Q: The target comes from a sensory box sensor histidine kinase/response regulator of Sagittula, and the binder is a 92-residue minibinder.

Target sequence: MPDKRVLIVDDNADLARLMAEICRVLGHDALVAQDLNSGLEALTAGPRVALTLVDVSLPGGRNGFDFVDQARAIQPDLVYALMSGLGSSAERPAHHEDTTVLQKPIPMDQLKAILGGLKKAP

Starting design: MRRRRRRFRRNKRRIRRAERRIRRLLRRRGISREFREKLLFLLLYLRYYTQFIERMLENGGYSDEGDEEEDNPLFRAERMLDELTEEERRAA

Structure prediction before any mutation:
Amino acid sequence: MPDKRVLIVDDNADLARLMAEICRVLGHDALVAQDLNSGLEALTAGPRVALTLVDVSLPGGRNGFDFVDQARAIQPDLVYALMSGLGSSAERPAHHEDTTVLQKPIPMDQLKAILGGLKKAP
Amino acid sequence: MRRRRRRFRRNKRRIRRAERRIRRLLRRRGISREFREKLLFLLLYLRYYTQFIERMLENGGYSDEGDEEEDNPLFRAERMLDELTEEERRAA
Repeated sequence: MPDKRVLIVDDNADLARLMAEICRVLGHDALVAQDLNSGLEALTAGPRVALTLVDVSLPGGRNGFDFVDQARAIQPDLVYALMSGLGSSAERPAHHEDTTVLQKPIPMDQLKAILGGLKKAP
Repeated sequence: MRRRRRRFRRNKRRIRRAERRIRRLLRRRGISREFREKLLFLLLYLRYYTQFIERMLENGGYSDEGDEEEDNPLFRAERMLDELTEEERRAA
């Protein structure tokens, strides 16, 4: 089963590149985007993505929940996980009550579990 | 405020030193996949901590002095790096 691709959306370029490198060492190709619009462009114009790891706080007063809403319209079968930083806060919409939010730094075993789930998904 | 900035600079230098040590280890040939994974994760951990400290200094806020060795993220990262290096040495 070929490994499935991850899109990482985080405005900190160094953090995003490190996360992508970790995904690649774990056997998953990874793309990086630094804001909501470039993340959506990656989904639209780029290779197919199976998982999005997106920061809850994005530039320009945007948030990761908005990204997921718009990304879902582009690729409905995409698996999503939000990343919340220490001291960061974004208002969780009611329709995202069940959306996965991971505390940064994401523990290695938790990242492996999420990536492992992609290999089983159709 | 001047004391917090001096302590921050000192801690930031220690973080940078740990990051340089990690990057040197990542460049070695023949390191195990497991060791590489742990080093990269530790580097990510240090980058998140640096971002947190910078944000707190910009807001004139929090000191990292409230916790002792066990809960201090920098000391924890340094201990983890020492442990990982020793584990790799023994496995080789």

How does this design sit?

A: All structures and outcomes here are computed predictions, not laboratory measurements. The binder lays its second helix across the target. Binder Arg36, Glu37, Leu40, Leu43 and Leu44 cover a largely nonpolar helical face running from target Leu15 to Leu26. Binder Phe41, Tyr45 and Tyr48 meet the target stretch from Lys104 to Met108, and Phe52 reaches target Leu86. Salt bridges join binder Glu37 to target Lys112 and binder Arg47 to target Asp14.

Q: Each step edits the parent, the best design so far. What does Tyr45Ile do?

A: The calculation has no preference, so the parent stays. Isoleucine only grazes target Pro105, where tyrosine rested, but binder Leu44 picks up that proline and may compensate.

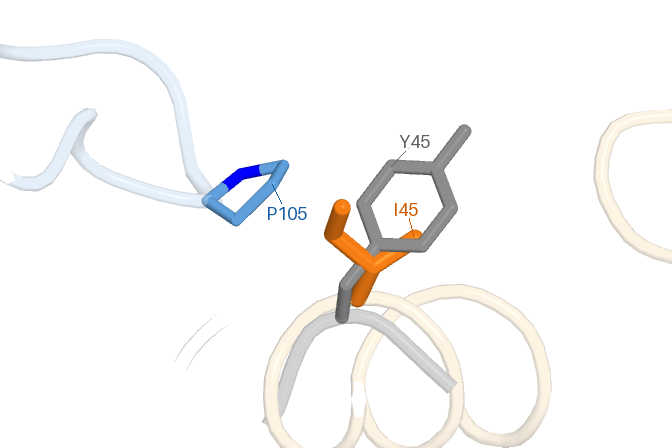
Tyr45Ile beside target Pro105, with the old side chain gray, the new one orange and target residues blue. Here and below, any dashes link polar atoms that lie close in one sampled model; the text counts only contacts that most of the models share.

Q: And Phe52Leu?

A: Predicted binding is unchanged. Leucine lies against target Leu86 as phenylalanine did, so this contact seems not to need a ring.

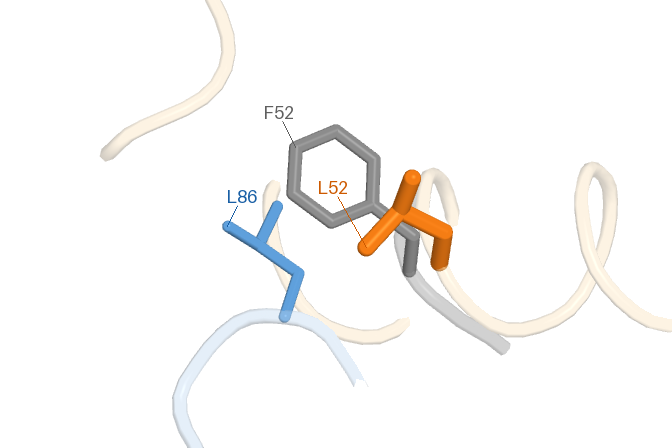
Phe52Leu beside target Leu86.

Q: What about Leu40Val + Tyr48Phe + Gln51Phe + Phe52Arg?

A: The set is predicted to bind worse. The shorter Val40 keeps target Glu21 and Ile22 but loses Val25. Phe48 and Arg52 retain the old partners, while Phe51 only brushes target Asn12. Thinner packing at position 40 may contribute, but no edit is isolated.

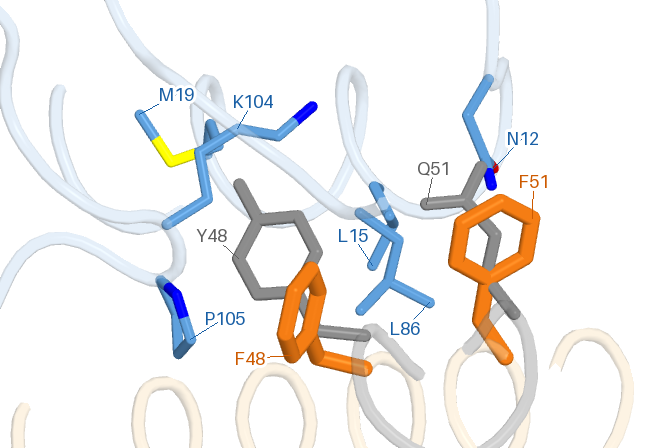
Tyr48Phe and Gln51Phe near target Asn12, Leu15, Lys104 and Pro105.

Q: How does Glu37Leu + Leu40Arg + Tyr45Ile + Phe52Met fare?

A: The calculation strongly disfavors it and finds no reliable placement for the binder. Tyr45Ile was harmless alone. Arg40 is a plausible culprit, since it puts a charge where leucine covered target Ile22 and Val25.

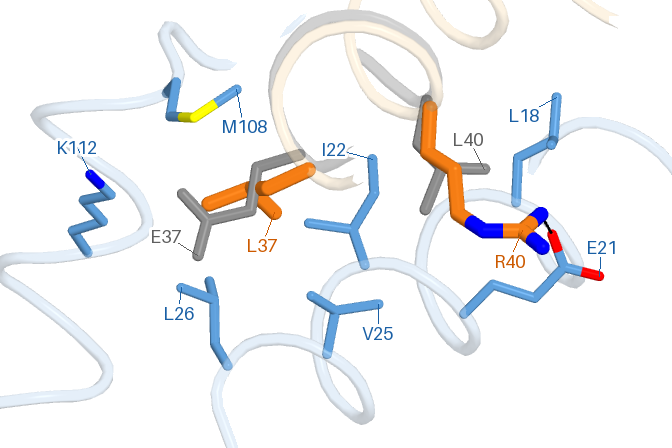
Glu37Leu and Leu40Arg near target Glu21, Ile22, Val25 and Leu26.

Q: What about Glu37Leu alone?

A: It is predicted to bind better and becomes the parent. Leucine gives up the salt bridge to target Lys112, keeps Val25 and Leu26, and adds Met108, although binder Leu40 slips off Val25. This greasy patch apparently suits a hydrocarbon better than a carboxylate, and binder Glu34 still pairs with the lysine.

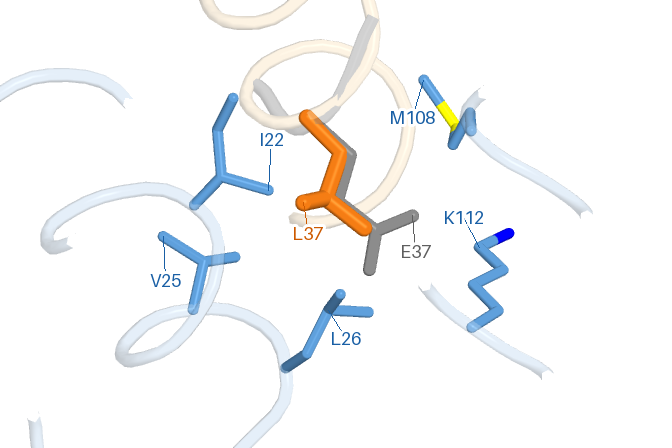
Glu37Leu among target Val25, Leu26, Met108 and Lys112.

Q: And Glu34Asn + Arg47Thr + Gln51Thr + Phe52Met?

A: The prediction is about level with the parent, which stays. The salt bridges to target Lys112 and Asp14 both go. Thr47 meets target Leu15 instead, Thr51 grazes Asn12, Met52 keeps Leu86, and binder Tyr48 gains target Gly85. Those charge pairs look dispensable in this combination.

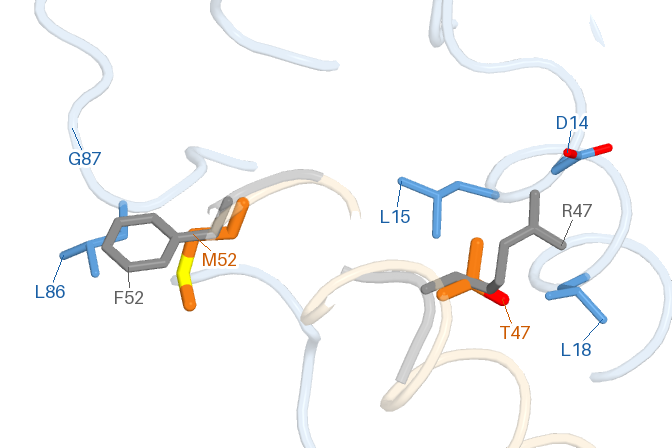
Arg47Thr and Phe52Met near target Asp14, Leu15 and Leu86.

Q: What does Gln51Glu do?

A: It is neither favored nor disfavored. Glutamine only skimmed target Asn12 and Leu15, whereas glutamate hydrogen-bonds to Asn12. An exposed bond like this may gain little over bonding to water.

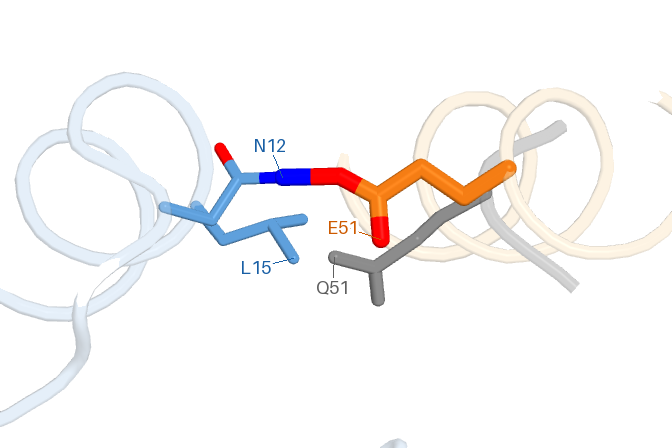
Gln51Glu beside target Asn12 and Leu15.

Q: And Arg33Ile + Leu44Tyr + Tyr48Ser + Phe52Lys?

A: Predicted binding stays about the same, so none is kept. Ile33 loses arginine's hydrogen bond to the backbone of target Val25. Tyr44 trades target Ile22 for Pro105, Ser48 keeps Pro105 but drops Leu15 and Lys104, and Lys52 still touches Leu86. Gains and losses may be cancelling.

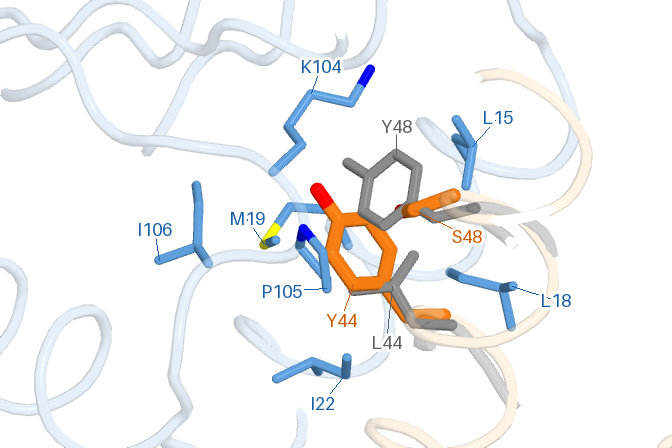
Leu44Tyr and Tyr48Ser near target Leu15, Ile22, Lys104 and Pro105.

Q: What about Arg47Lys?

A: The calculation sees no real difference. Lysine keeps the charge but leaves target Asp14 for Leu15, while binder Leu44 gains target Pro105 and Phe52 loses target Leu86. Again the Asp14 salt bridge seems optional.

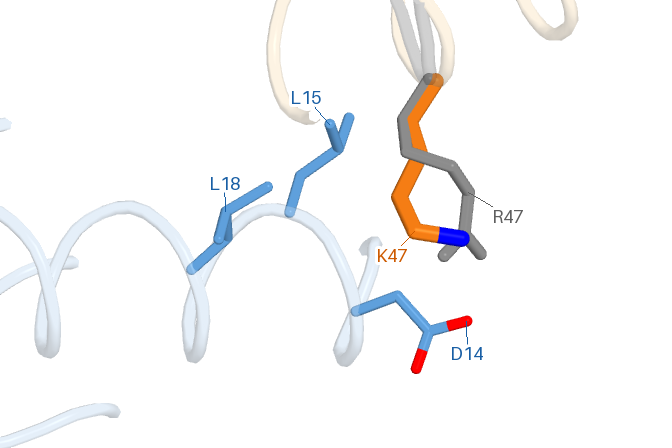
Arg47Lys near target Asp14, Leu15 and Leu18.

Q: How about Leu37Glu + Phe41Val + Arg47His + Asp71Glu?

A: This variant is disfavored. Glu37 regains target Lys112 but sheds Leu26 and Met108. Val41 keeps Met108 without phenylalanine's reach to Ile106 and Pro107, His47 swaps Asp14 for Leu15 and Leu18, and position 71, in a binder loop, stays off the target. Undoing Glu37Leu probably explains part of the drop.

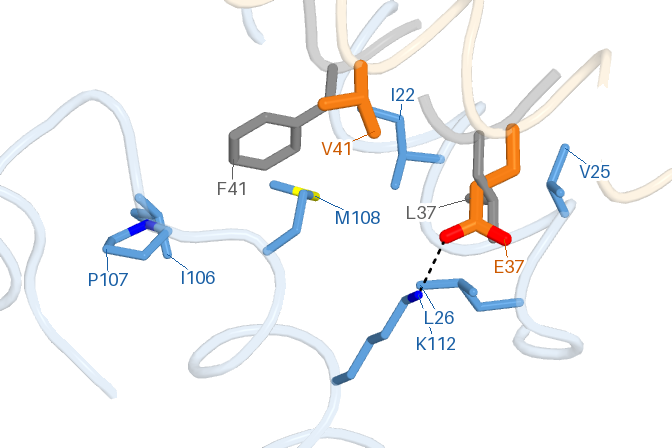
Leu37Glu and Phe41Val near target Leu26, Ile106, Met108 and Lys112.

Q: And Arg33Glu + Glu34Leu + Arg36Lys + Phe41Leu?

A: It is predicted to bind far worse. Position 33 loses its backbone bond to target Val25, and 34 its salt bridge to Lys112. Lys36 adds a bridge to target Glu21, while Leu41 trades Ile106 and Pro107 for Ile22. The first two losses were tolerated in separate sets, so the contacts do not readily explain so large a fall.

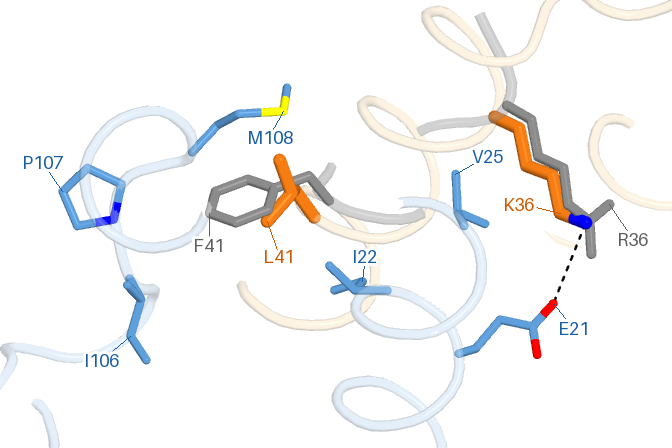
Phe41Leu and Arg36Lys near target Glu21, Ile22, Val25 and Met108.

Q: What of Leu40Tyr + Leu43Trp + Leu44Lys + Arg47Phe?

A: The calculation disfavors it heavily, leaving no trustworthy binding arrangement. Leu44 sat among target Leu15, Leu18, Met19 and Ile22, where burying a lysine should be costly. Large rings replacing the leucines over target Ile22 and Leu18 could also crowd the helices.

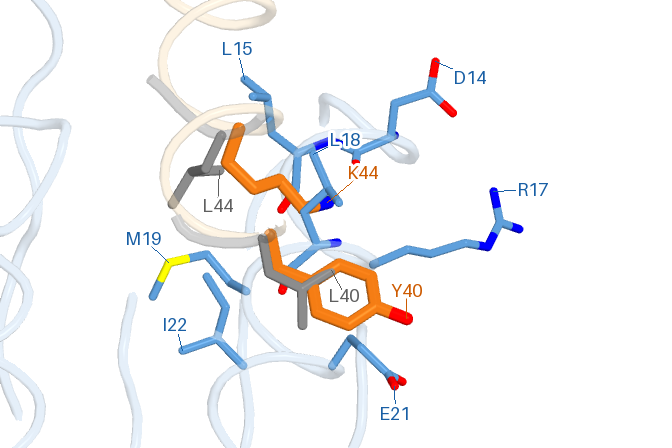
Leu44Lys and Leu40Tyr laid onto the parent's pose, near target Leu15, Leu18, Met19 and Ile22.

Q: And Phe41Val + Leu44Tyr + Arg55Lys + Glu88Val?

A: This set is favored, and all four edits carry forward. Tyr44 keeps leucine's partners, adds target Pro105 and Met108, and hydrogen-bonds to the backbone of Ile106. Val41 withdraws from Ile106 and Pro107 to sit on Ile22 and Met108. Binder Tyr45 also bonds to the Ile106 backbone, and Tyr48 gains target Leu86. Neither Lys55 nor Val88, on the third helix, holds a steady contact.

The smaller residue at 41 may make room for the ring at 44. Each appeared earlier without the other in a set that brought no gain, which fits that idea without proving it.

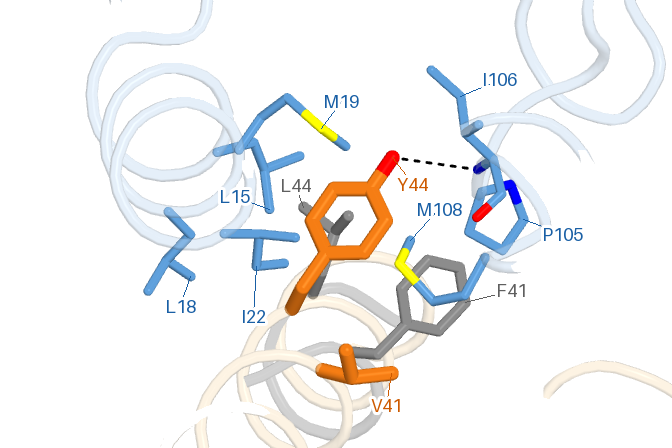
Leu44Tyr and Phe41Val among target Ile22, Pro105, Ile106 and Met108.

Q: What does Tyr45Ala do?

A: It leaves predicted binding much as it was. Alanine keeps target Pro105 but loses Met108 and the backbone bonds to Ile106 and Met108. Binder Tyr44 also loses its Ile106 bond, while Leu37 regains target Met108. These hydrogen bonds therefore seem inessential.

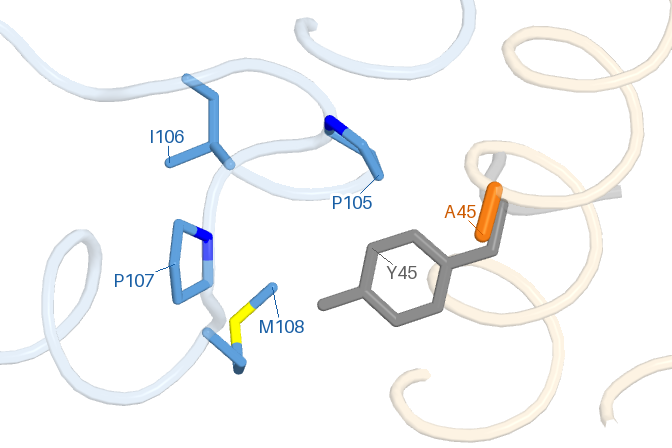
Tyr45Ala beside target Pro105, Ile106 and Met108.

Q: And Arg47Phe?

A: The variant is predicted to bind worse. A ring against target Asp14 and Leu15 replaces the salt bridge and the Leu18 contact. Binder Tyr45, Tyr48 and Tyr49 also lose their holds on target Ile106, Leu86 and Pro105, respectively. Since lysine and threonine gave up the bridge harmlessly on the previous parent, the likelier problem is a rigid, nonpolar ring beside the aspartate that shifts the helix.

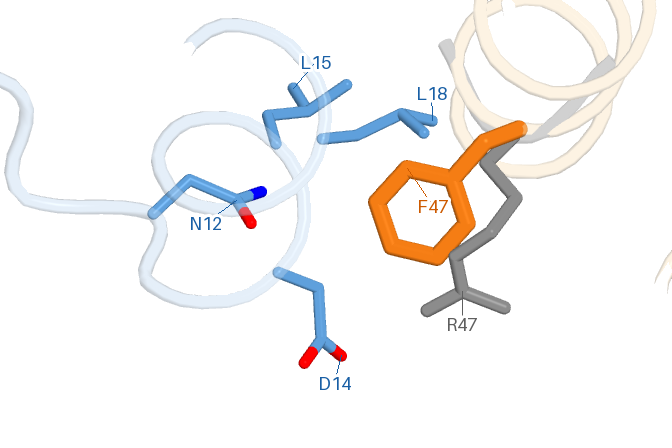
Arg47Phe near target Asp14, Leu15 and Leu18.

Q: What about Val41Ile?

A: The two are on a par in the calculation, so valine stays. Isoleucine touches the same target Ile22 and Met108, suggesting room for an extra carbon but no reward for it.

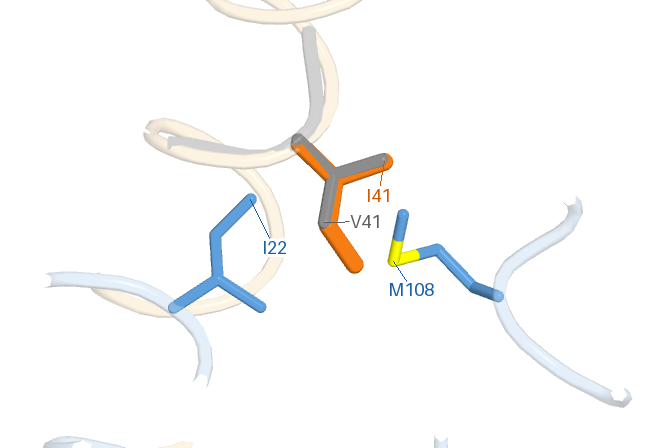
Val41Ile beside target Ile22 and Met108.

Q: How does Leu37Trp + Leu40Ser + Arg47Asn + Tyr48Met do?

A: Predicted binding is much worse, with no dependable pose. Tryptophan may be too large beside target Val25 and Leu26, and serine too small and polar to cover Ile22. Arginine's pairing with target Asp14 and tyrosine's ring against Leu15 and Pro105 are removed too, so the cause cannot be singled out.

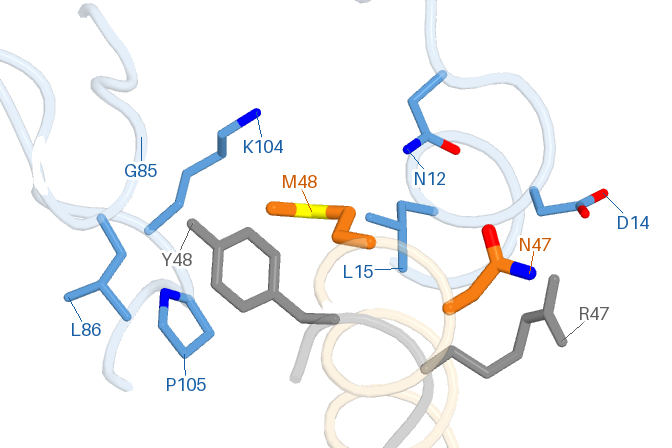
Tyr48Met and Arg47Asn laid onto the parent's pose, near target Asp14, Leu15, Leu86 and Pro105.

Q: And Arg36Lys + Tyr48Ser + Gln51Glu + Phe52Arg?

A: The calculation disfavors it. Lys36, Glu51 and Arg52 keep target Val25, Asn12 and Leu86, respectively, and binder Met56 gains Leu86. Ser48 retains only Pro105, losing Leu15, Lys104 and Leu86, backbone bond included. Binder Tyr45 and Tyr49 lose contacts too. Removing the ring at 48 may be the main cost, though an earlier set tolerated that edit, perhaps because it introduced Tyr44 at the same time.

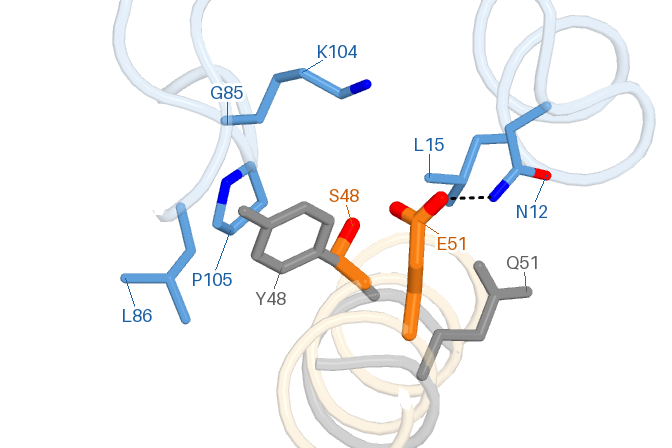
Tyr48Ser and Gln51Glu near target Asn12, Leu15, Leu86 and Pro105.

Q: Which design comes out best?

A: The one carrying Glu37Leu + Phe41Val + Leu44Tyr + Arg55Lys + Glu88Val. It is predicted to bind far better than the start, with a confidently modelled interface.

Final design: MRRRRRRFRRNKRRIRRAERRIRRLLRRRGISREFRLKLLVLLYYLRYYTQFIEKMLENGGYSDEGDEEEDNPLFRAERMLDELTEEVRRAA

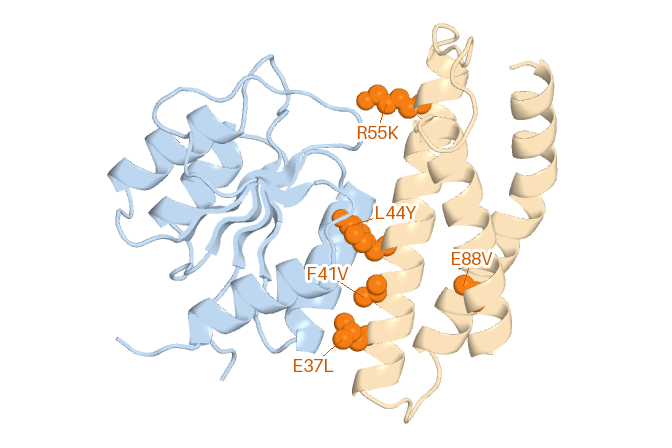
The final complex, with the target pale blue, the binder pale orange and side chains that differ from the start as orange spheres.

Q: What does this target want from a binder?

A: The predictions favor a helix with a well-fitted nonpolar face. The clearest preference is leucine over glutamate at binder position 37, against target Val25 and Leu26. Evidence from combined edits points to leucine at 40 over target Ile22, and tyrosine at 44 spanning from the target's Leu15 helix to Pro105 and Met108. Beside it, valine or isoleucine serves at 41, and tyrosine at 48 extends the cover to target Leu86.

Binder positions 45, 51 and 52 are more forgiving, and individual salt bridges and hydrogen bonds often appear expendable. The predictions argue for a polar residue, not phenylalanine, at 47 beside target Asp14. More tentatively, they warn against charge at 40 or 44, shrinking 40, and crowding 37, 40 or 43 with large rings.